# Nanobody design against a Bacillus Ig-like domain-containing protein

Target, an Ig-like domain-containing protein from Bacillus: MAGNPSELSNELSVTTKPAPVPDPESISVSPSSKTLNVGETQQITATVSPSGADQGVTYTSSNTSIATVTSSGKVTAVAAGSATITVKSKVKTTVKNTVSITVVDPAPSGGE

Starting nanobody, numbered sequentially along the chain: EVQLVESGGGLVQAGGSLRLSCVASGIGSGDNLRAWYRQPPGNERDWVATIYDDLLVYADSVKGRFTVSRDNAKNTLYLQMNSLEPEDTATYYCWDSEFKIWGQGTLVTVSS

Predicted structure:
């Protein structure tokens, strides 16, 4: 038993705490801009850098009468016009980026 | 078969009212984005109003005069048009975003 407790101490501290996560520094978005017909959707992909940082973001539309966005980043085109989707880090709200959305009316011939 | 059928169009004097209906068949009831468009004679198809979930959005030219409503039990979208003006003369179309389809249209003529 005597030789085994040290093995159970520091070596078996493999249950050590996770390393501290770095602060968010920037957000990349894809796409950076998109043109949608009314009723079309676009999923925004947001990646917070550095890669170890908290990936949580919020999404806000500058005009929900033109384009809406869900908490998961799915944009829906509502009416023709332009709107900006702002993507912010949840943990550091000064870290943000934007997606430019242009909405156009659907083709009258059923988009054939 | 998936289709939209508009009805309720006709001839009306300026200042009058009409209610248009758009009955959907082969489409499940729900929160799909639907819209009213209109095409004045010899002109492009113009956006009138959108309903999406609880969101109601109107073109500036019809705000305060037109109201969109939905009866999900009948799978029917309505457009109540009040205080009609000659520039409201158009064929009115219903649009469904899920199936990307138009109805056949219903003609509204507003005489002065």
């Amino acid at each position: 038993m005597a030789g085994n407790p040290s093995e159970l101490s520091n070596e078996l501290s493999v249950t050590t705490k996770p390393a501290p996560v770095p602060d968010p520094e920037s957000i990349s978005v894809s796409p950076s801009s998109k043109t949608l017909n009314v009723g079309e959707t676009q999923q925004i992909t947001a990646t917070v850098s550095p890669s170890g940082a908290d990936q949580g973001v919020t999404y806000t539309s500058s005009n929900t009468s033109i384009a809406t966005v869900t908490s998961s980043g799915k944009v829906t085109a509502v009416a023709a016009g332009s709107a900006t989707i702002t993507v912010k880090s949840k943990v550091k709200t000064t870290v943000k980026n934007t997606v430019s959305i242009t909405v156009v009316d659907p083709a009258p011939s059923g988009g054939e | 078969e998936v289709q939209l059928v508009e009805s309720g169009g006709g001839l009306v004097q300026a200042g009058g009212s009409l209610r248009l209906s758009c009955v959907a068949s082969g489409i499940g009831s729900g929160d799909n984005l639907r819209a009213w468009y209109r095409q004045p004679p010899g002109n492009e198809r113009d956006w009138v109003a959108t309903i999406y979930d609880d969101l109601l959005v109107y073109a500036d030219s019809v705000k305060g005069r037109f109201t969109v409503s939905r009866d999900n039990a009948k799978n029917t979208l309505y457009l109540q048009m009040n205080s009609l003006e000659p520039e409201d003369t158009a064929t009115y179309y219903c649009w469904d975003s899920e199936f990307k389809i138009w109805g056949q249209g219903t003609l509204v003529t507003v005489s002065s």

All structures and binding outcomes here are computed predictions, and none comes from an assay.

## 1. Leu55→His and Trp95→Leu

In the starting baseline, binder Leu55 (CDR2) touches target Val78, and Trp95 (CDR3) rests on target Pro106. The predicted verdict on this mutant is strongly destabilizing for binding, so it is dropped. It has no reliable pose. Both changes reduce hydrophobic surface, and either could be responsible.

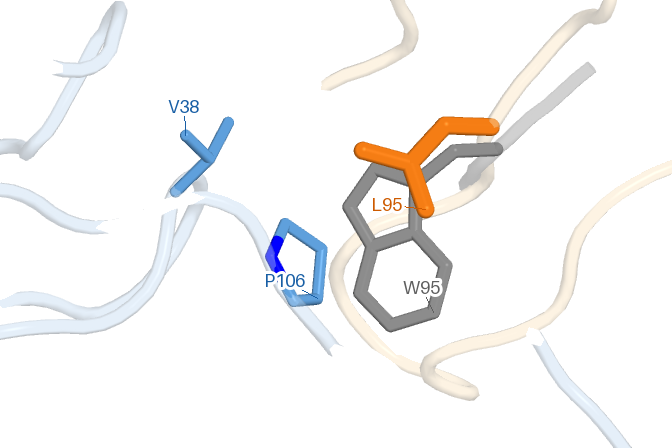
Trp95→Leu near target Val38 and Pro106, with the old side chain gray, the new one orange and target residues blue. Each close-up shows one of several predicted models, with close polar atoms joined by dashes; the text goes by what most predictions agree on, which may be fewer bonds.

## 2. Thr50→Met and Val57→Asp

In CDR2, binder Thr50 hydrogen-bonds to the backbone of target Val78, while Val57 lies against target Ser65 and Val78. Of the two designs, the baseline is by far the better predicted binder. The mutant cannot be placed confidently. Methionine lacks the bonding hydroxyl, and aspartate probably sits poorly beside a nonpolar valine.

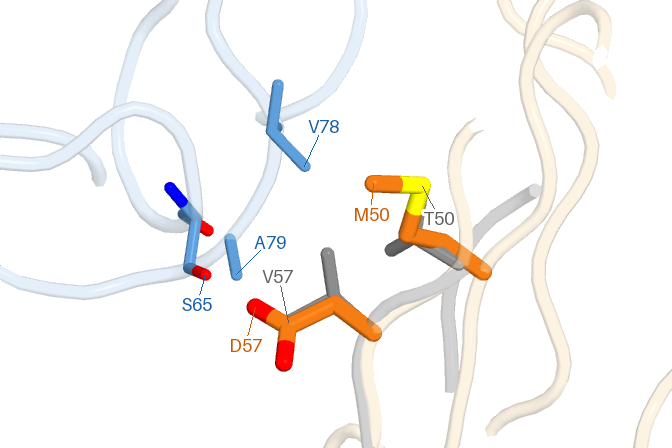
Val57→Asp and Thr50→Met, overlaid on the baseline pose near target Ser65, Val78 and Ala79.

## 3. Leu33→Tyr and Tyr52→His

Binder Leu33 (CDR1) touches target Gly39 and Val78, and Tyr52 (CDR2) hydrogen-bonds to target Thr76. The pair is predicted to reduce affinity sharply and is discarded. No dependable complex emerges, though tyrosine may be too bulky at position 33.

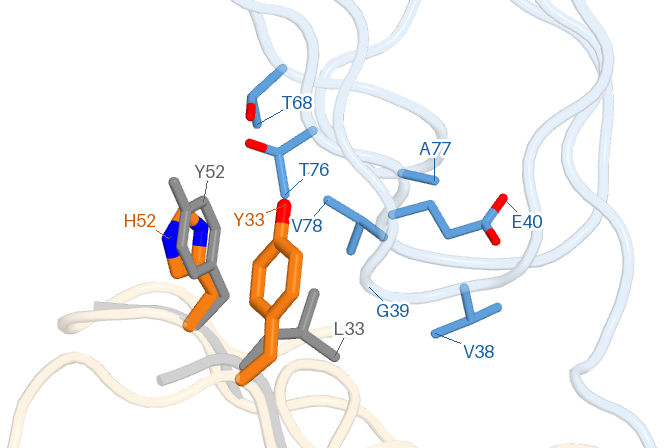
Leu33→Tyr and Tyr52→His, overlaid on the baseline pose near target Gly39, Thr76 and Val78.

## 4. Thr50→Arg and Ser97→Val

Binder Thr50 bonds to target Val78, and Ser97 (CDR3) sits against target Gly39. Built from the baseline, this mutant is modelled as much the weaker binder. Its placement is uncertain. A long, charged arginine is unlikely to reproduce threonine's close backbone bond, and valine may crowd the glycine.

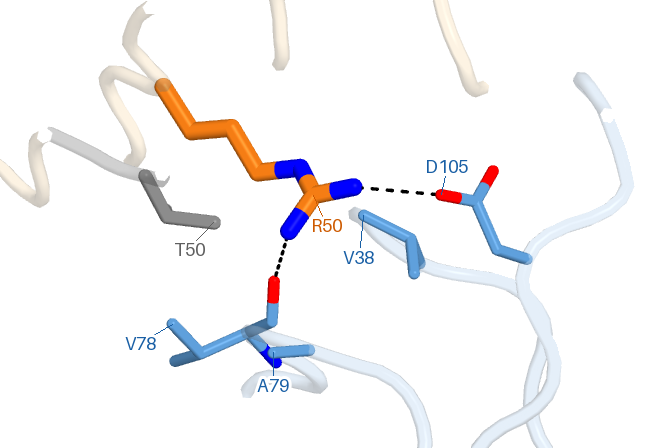
Thr50→Arg near target Val78, Ala79 and Asp105.

## 5. Leu33→His and Thr50→Arg

Binder Leu33 and Thr50 both lean on target Val78. With these changes, interaction is expected to be strongly disfavored, and the baseline stays. The contacts are unresolved. Arg50 is common to this loss and the previous one, which casts suspicion on it without isolating it.

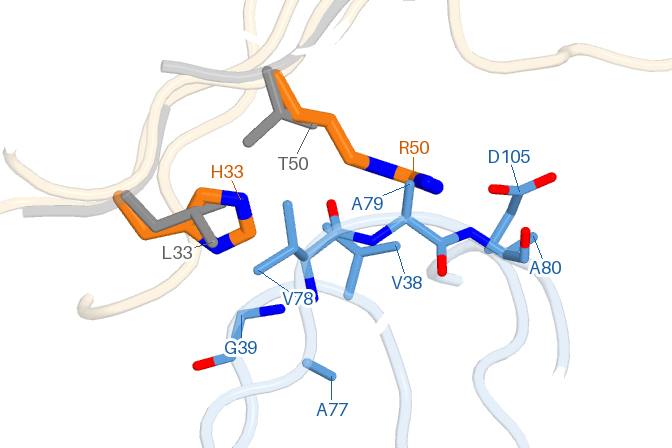
Thr50→Arg and Leu33→His, overlaid on the baseline pose near target Gly39, Val78 and Ala79.

## 6. Tyr52→Trp and Ser97→Pro

Binder Tyr52 bonds to target Thr76, and Ser97 touches target Gly39. Taken together, the changes appear to disfavor modelled binding and are not kept. Trp52 meets target Thr41 and Thr76 without the hydrogen bond, Pro97 stays against Gly39, and binder Trp95 gains a bond to the backbone of target Val38. The larger ring or proline's constraint on the loop may outweigh that gain.

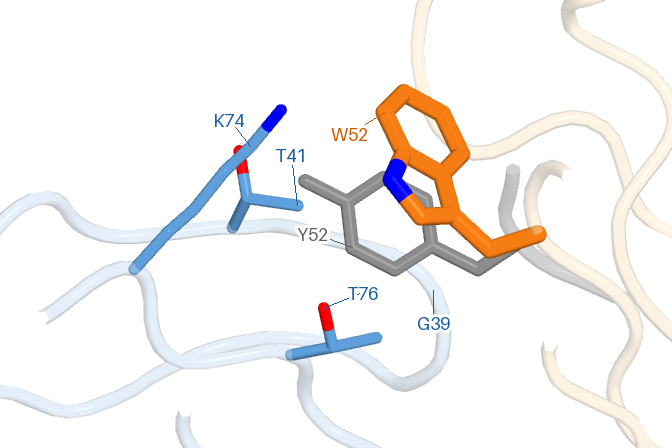
Tyr52→Trp near target Thr41 and Thr76, with the old binder overlaid on the new pose.

## 7. Trp95→Met and Lys100→Gln

In CDR3, binder Trp95 covers target Pro106, while Lys100 only grazes target Glu40. The computed verdict is heavily destabilizing for binding, leaving the baseline in place. No convincing pose results. Flexible methionine is probably a poor substitute for a flat ring against proline, and losing the positive charge may also hurt.

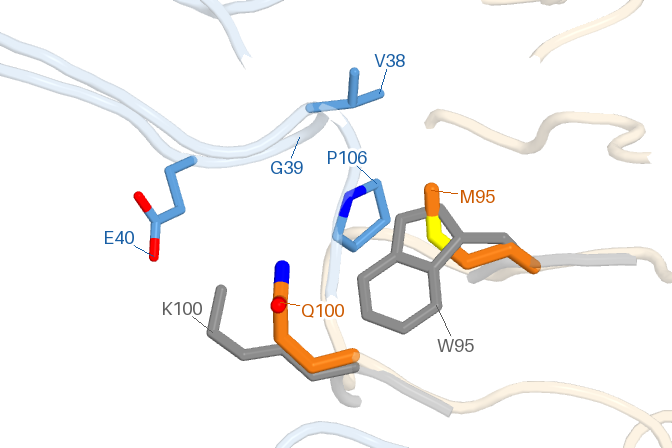
Trp95→Met and Lys100→Gln, overlaid on the baseline pose near target Glu40 and Pro106.

## 8. Val57→Gln and Trp95→Val

Binder Val57 contacts target Ser65 and Val78, and Trp95 contacts target Pro106. Between baseline and mutant, the prediction prefers the baseline by a wide margin. The new arrangement is unclear, but making one hydrophobic contact polar and shrinking the other plausibly weakens both.

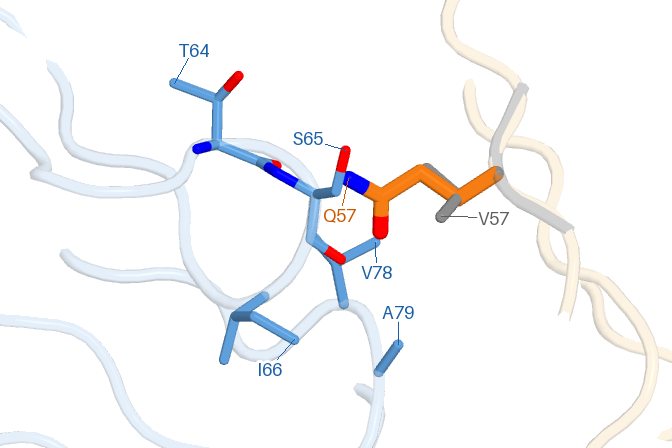
Val57→Gln, overlaid on the baseline pose near target Ser65 and Val78.

## 9. Leu55→Gln and Ser97→Leu

Binder Leu55 rests on target Val78, and Ser97 on target Gly39. This pair lowers predicted affinity and is set aside. Without a trustworthy pose the cause is tentative: glutamine is less suited to a nonpolar contact, and leucine may need more room than position 97 offers.

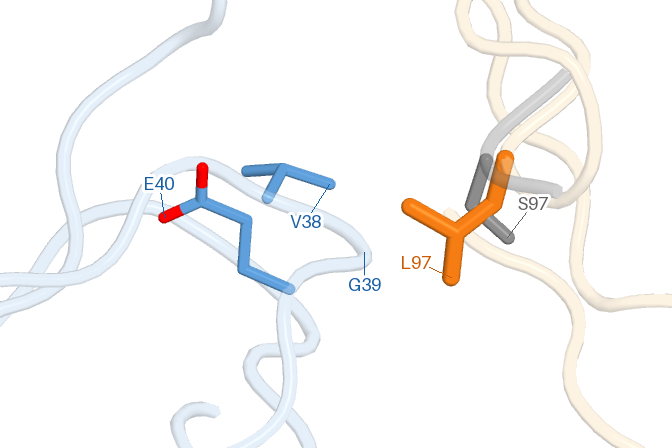
Ser97→Leu, overlaid on the baseline pose near target Val38, Gly39 and Glu40.

## 10. Tyr52→Ser and Lys100→Tyr

Binder Tyr52 lies against target Thr76 and bonds to it, while Lys100 brushes target Glu40. The mutant is the weaker predicted binder, so the baseline holds. Ser52 makes no lasting contact, and Tyr100 only skims target Val38, Glu40 and Gly111. It seems that little compensates for leaving Thr76.

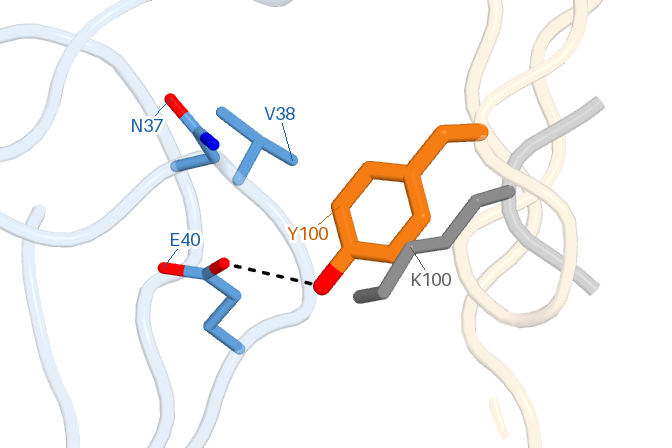
Lys100→Tyr near target Asn37, Val38 and Glu40.

## 11. Leu33→Val and Ser97→Asn

Binder Leu33 and Ser97 both touch target Gly39, and Leu33 also reaches target Val78. Interaction is predicted to be greatly disfavored, and neither change is retained. The mutant has no well-defined pose. Asparagine may fit badly so near the target backbone, although valine could contribute.

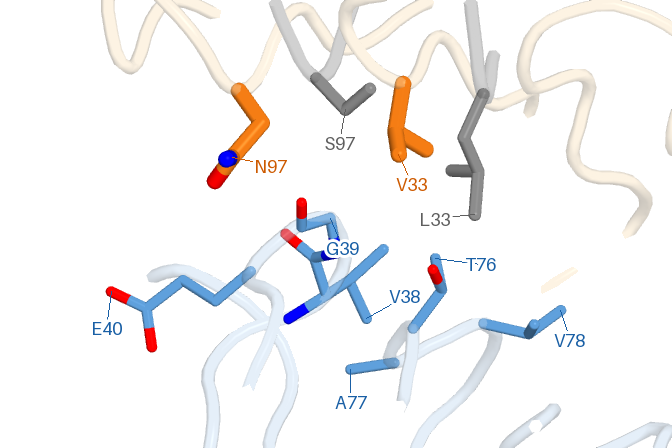
Leu33→Val and Ser97→Asn near target Gly39, Glu40 and Val78.

## 12. Val57→Ile and Ser97→Thr

Binder Val57 sits on target Ser65 and Val78, and Ser97 on target Gly39. Together the changes appear to disfavor computed binding severely, and the baseline remains. No reliable contacts explain this. Each side chain grows by just one carbon, suggesting that at least one site is tight.

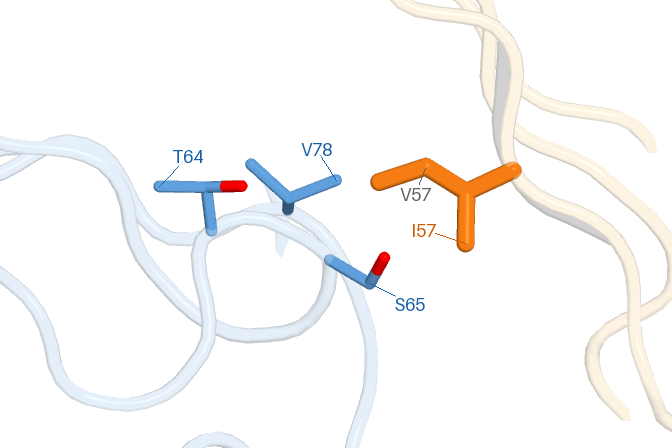
Val57→Ile, overlaid on the baseline pose near target Thr64, Ser65 and Val78.

## 13. Leu33→Thr and Tyr52→Val

Binder Leu33 spans target Gly39 and Val78, and Tyr52 bonds to target Thr76. The predicted verdict is stabilizing for binding, and this mutant becomes the baseline.

Thr33 keeps only the Gly39 contact, Val52 touches Thr76 without a hydrogen bond, and binder Leu55 leaves Val78. Meanwhile, binder Trp95 and Ser97 gain hydrogen bonds to the backbone of target Val38 and Gly39, respectively. The smaller side chains may let CDR3 settle closer to the target.

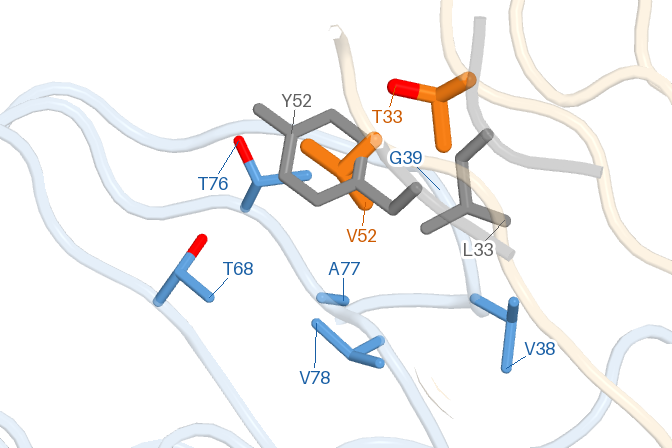
Leu33→Thr and Tyr52→Val near target Gly39, Thr76 and Val78.

## 14. Thr33→Leu and Val52→Phe

Binder Thr33 touches target Gly39, and Val52 touches target Thr76. Neither design is clearly the better predicted binder, so the baseline stays. Leu33 and Phe52 keep those partners, but the backbone bonds made by binder Trp95 and Ser97 disappear. Those bonds alone therefore seem not to explain the preceding gain.

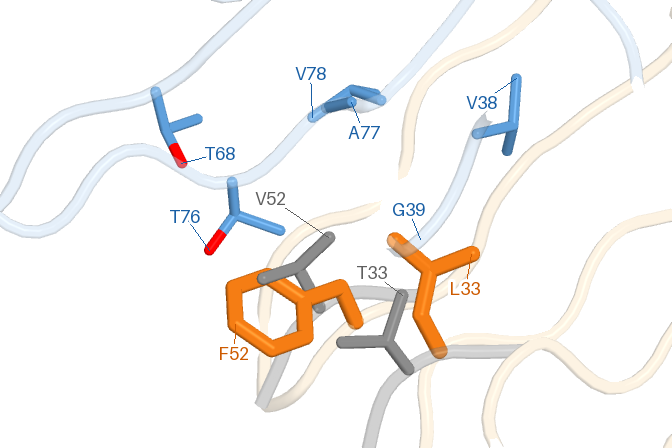
Thr33→Leu and Val52→Phe near target Gly39, Thr76 and Val78.

## 15. Thr33→Leu and Ser97→Ala

Binder Thr33 and Ser97 both meet target Gly39, with the serine bonding to its backbone. The pair is roughly neutral for predicted affinity and is not adopted. Leu33 has no persistent contact, while Ala97 still lies against Gly39. Small size may matter more than the hydroxyl at position 97.

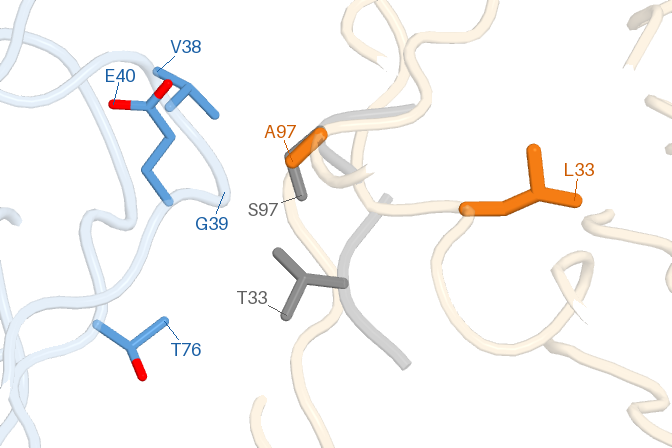
Ser97→Ala and Thr33→Leu near target Val38, Gly39 and Glu40.

## 16. Val57→Phe and Trp95→Ile

Binder Val57 touches target Ser65 and Val78, while Trp95 covers target Pro106 and bonds to target Val38. The mutant is expected to bind far more weakly than the baseline and is dropped. Its pose is unresolved. Isoleucine lacks both the indole face and its hydrogen-bond donor, and phenylalanine may overfill position 57.

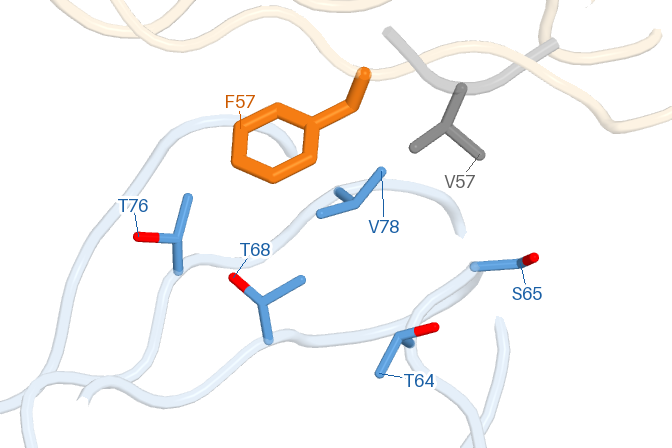
Val57→Phe near target Ser65, Thr68 and Val78.

## 17. Val57→Trp and Trp95→Lys

The changes again replace binder Val57, beside target Ser65 and Val78, and Trp95, beside target Val38 and Pro106. Modelled interaction is strongly disfavored, so the baseline is unchanged. No credible placement is found. Likely causes are excess bulk at 57 and a charged chain replacing the ring against proline.

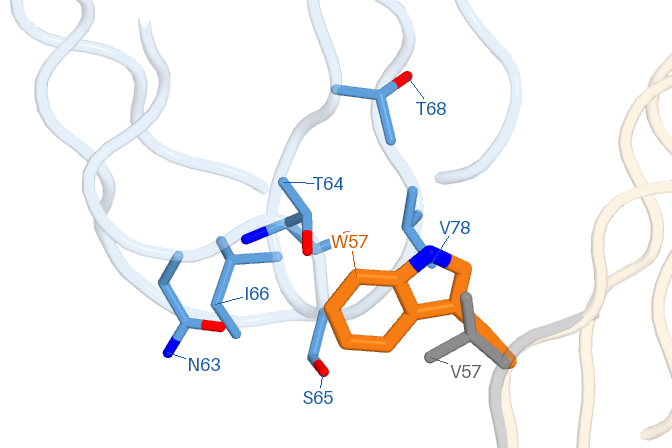
Val57→Trp, overlaid on the baseline pose near target Thr64, Ser65 and Val78.

## 18. Leu55→Tyr and Ser97→Ala

Binder Leu55 now only grazes target Thr68, and Ser97 bonds to the backbone of target Gly39. Taken together, the changes appear to favor predicted binding, and both are kept.

Tyr55 lies against target Thr64 and Thr68 and hydrogen-bonds to both the side chain and backbone of Thr64. Ala97 loses its bond but still touches Gly39. Tyrosine's reach and hydroxyl plausibly suit this threonine patch, though neither change is tested alone.

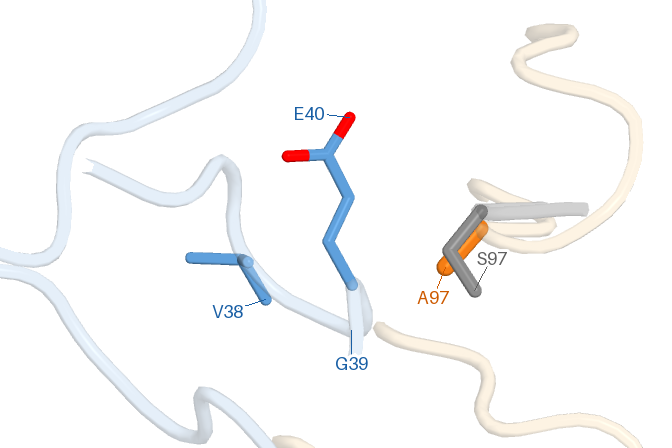
Ser97→Ala near target Val38, Gly39 and Glu40.

## What the predictions favor

The best design is mutant 18, which carries Leu33→Thr, Tyr52→Val, Leu55→Tyr and Ser97→Ala: EVQLVESGGGLVQAGGSLRLSCVASGIGSGDNTRAWYRQPPGNERDWVATIVDDYLVYADSVKGRFTVSRDNAKNTLYLQMNSLEPEDTATYYCWDAEFKIWGQGTLVTVSS

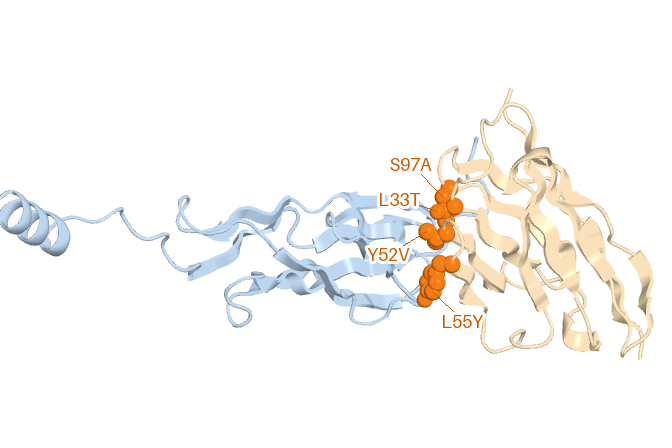
The final complex, with the target pale blue, the binder pale orange and side chains that differ from the start as orange spheres.

This design is predicted to bind far better than the start, with moderate confidence in its interface. Part of that interface comes from framework residues that are never varied: binder Tyr37, Arg45 and Trp102 hold the target loop from Asp105 to Pro108, and Trp47 covers target Ala79.

In CDR2, the predictions favor compact side chains around target Thr76 and Val78: Thr50 for its backbone bond, and valine at 52 and 57 for packing. A longer, hydrogen-bonding Tyr55 reaches target Thr64. Elsewhere they favor aromatic Trp95 against target Pro106, and small Thr33 and Ala97 beside target Gly39. Binder Lys100 forms a salt bridge with target Glu40 in the final model. Leu33, Phe52 and Ser97 also appear tolerated in the binder.

The predictions argue against replacing binder Trp95 or Thr50, putting larger or polar residues at 57, or going beyond serine's size at 97. Because every mutant carries two changes, these preferences for single positions remain inferences.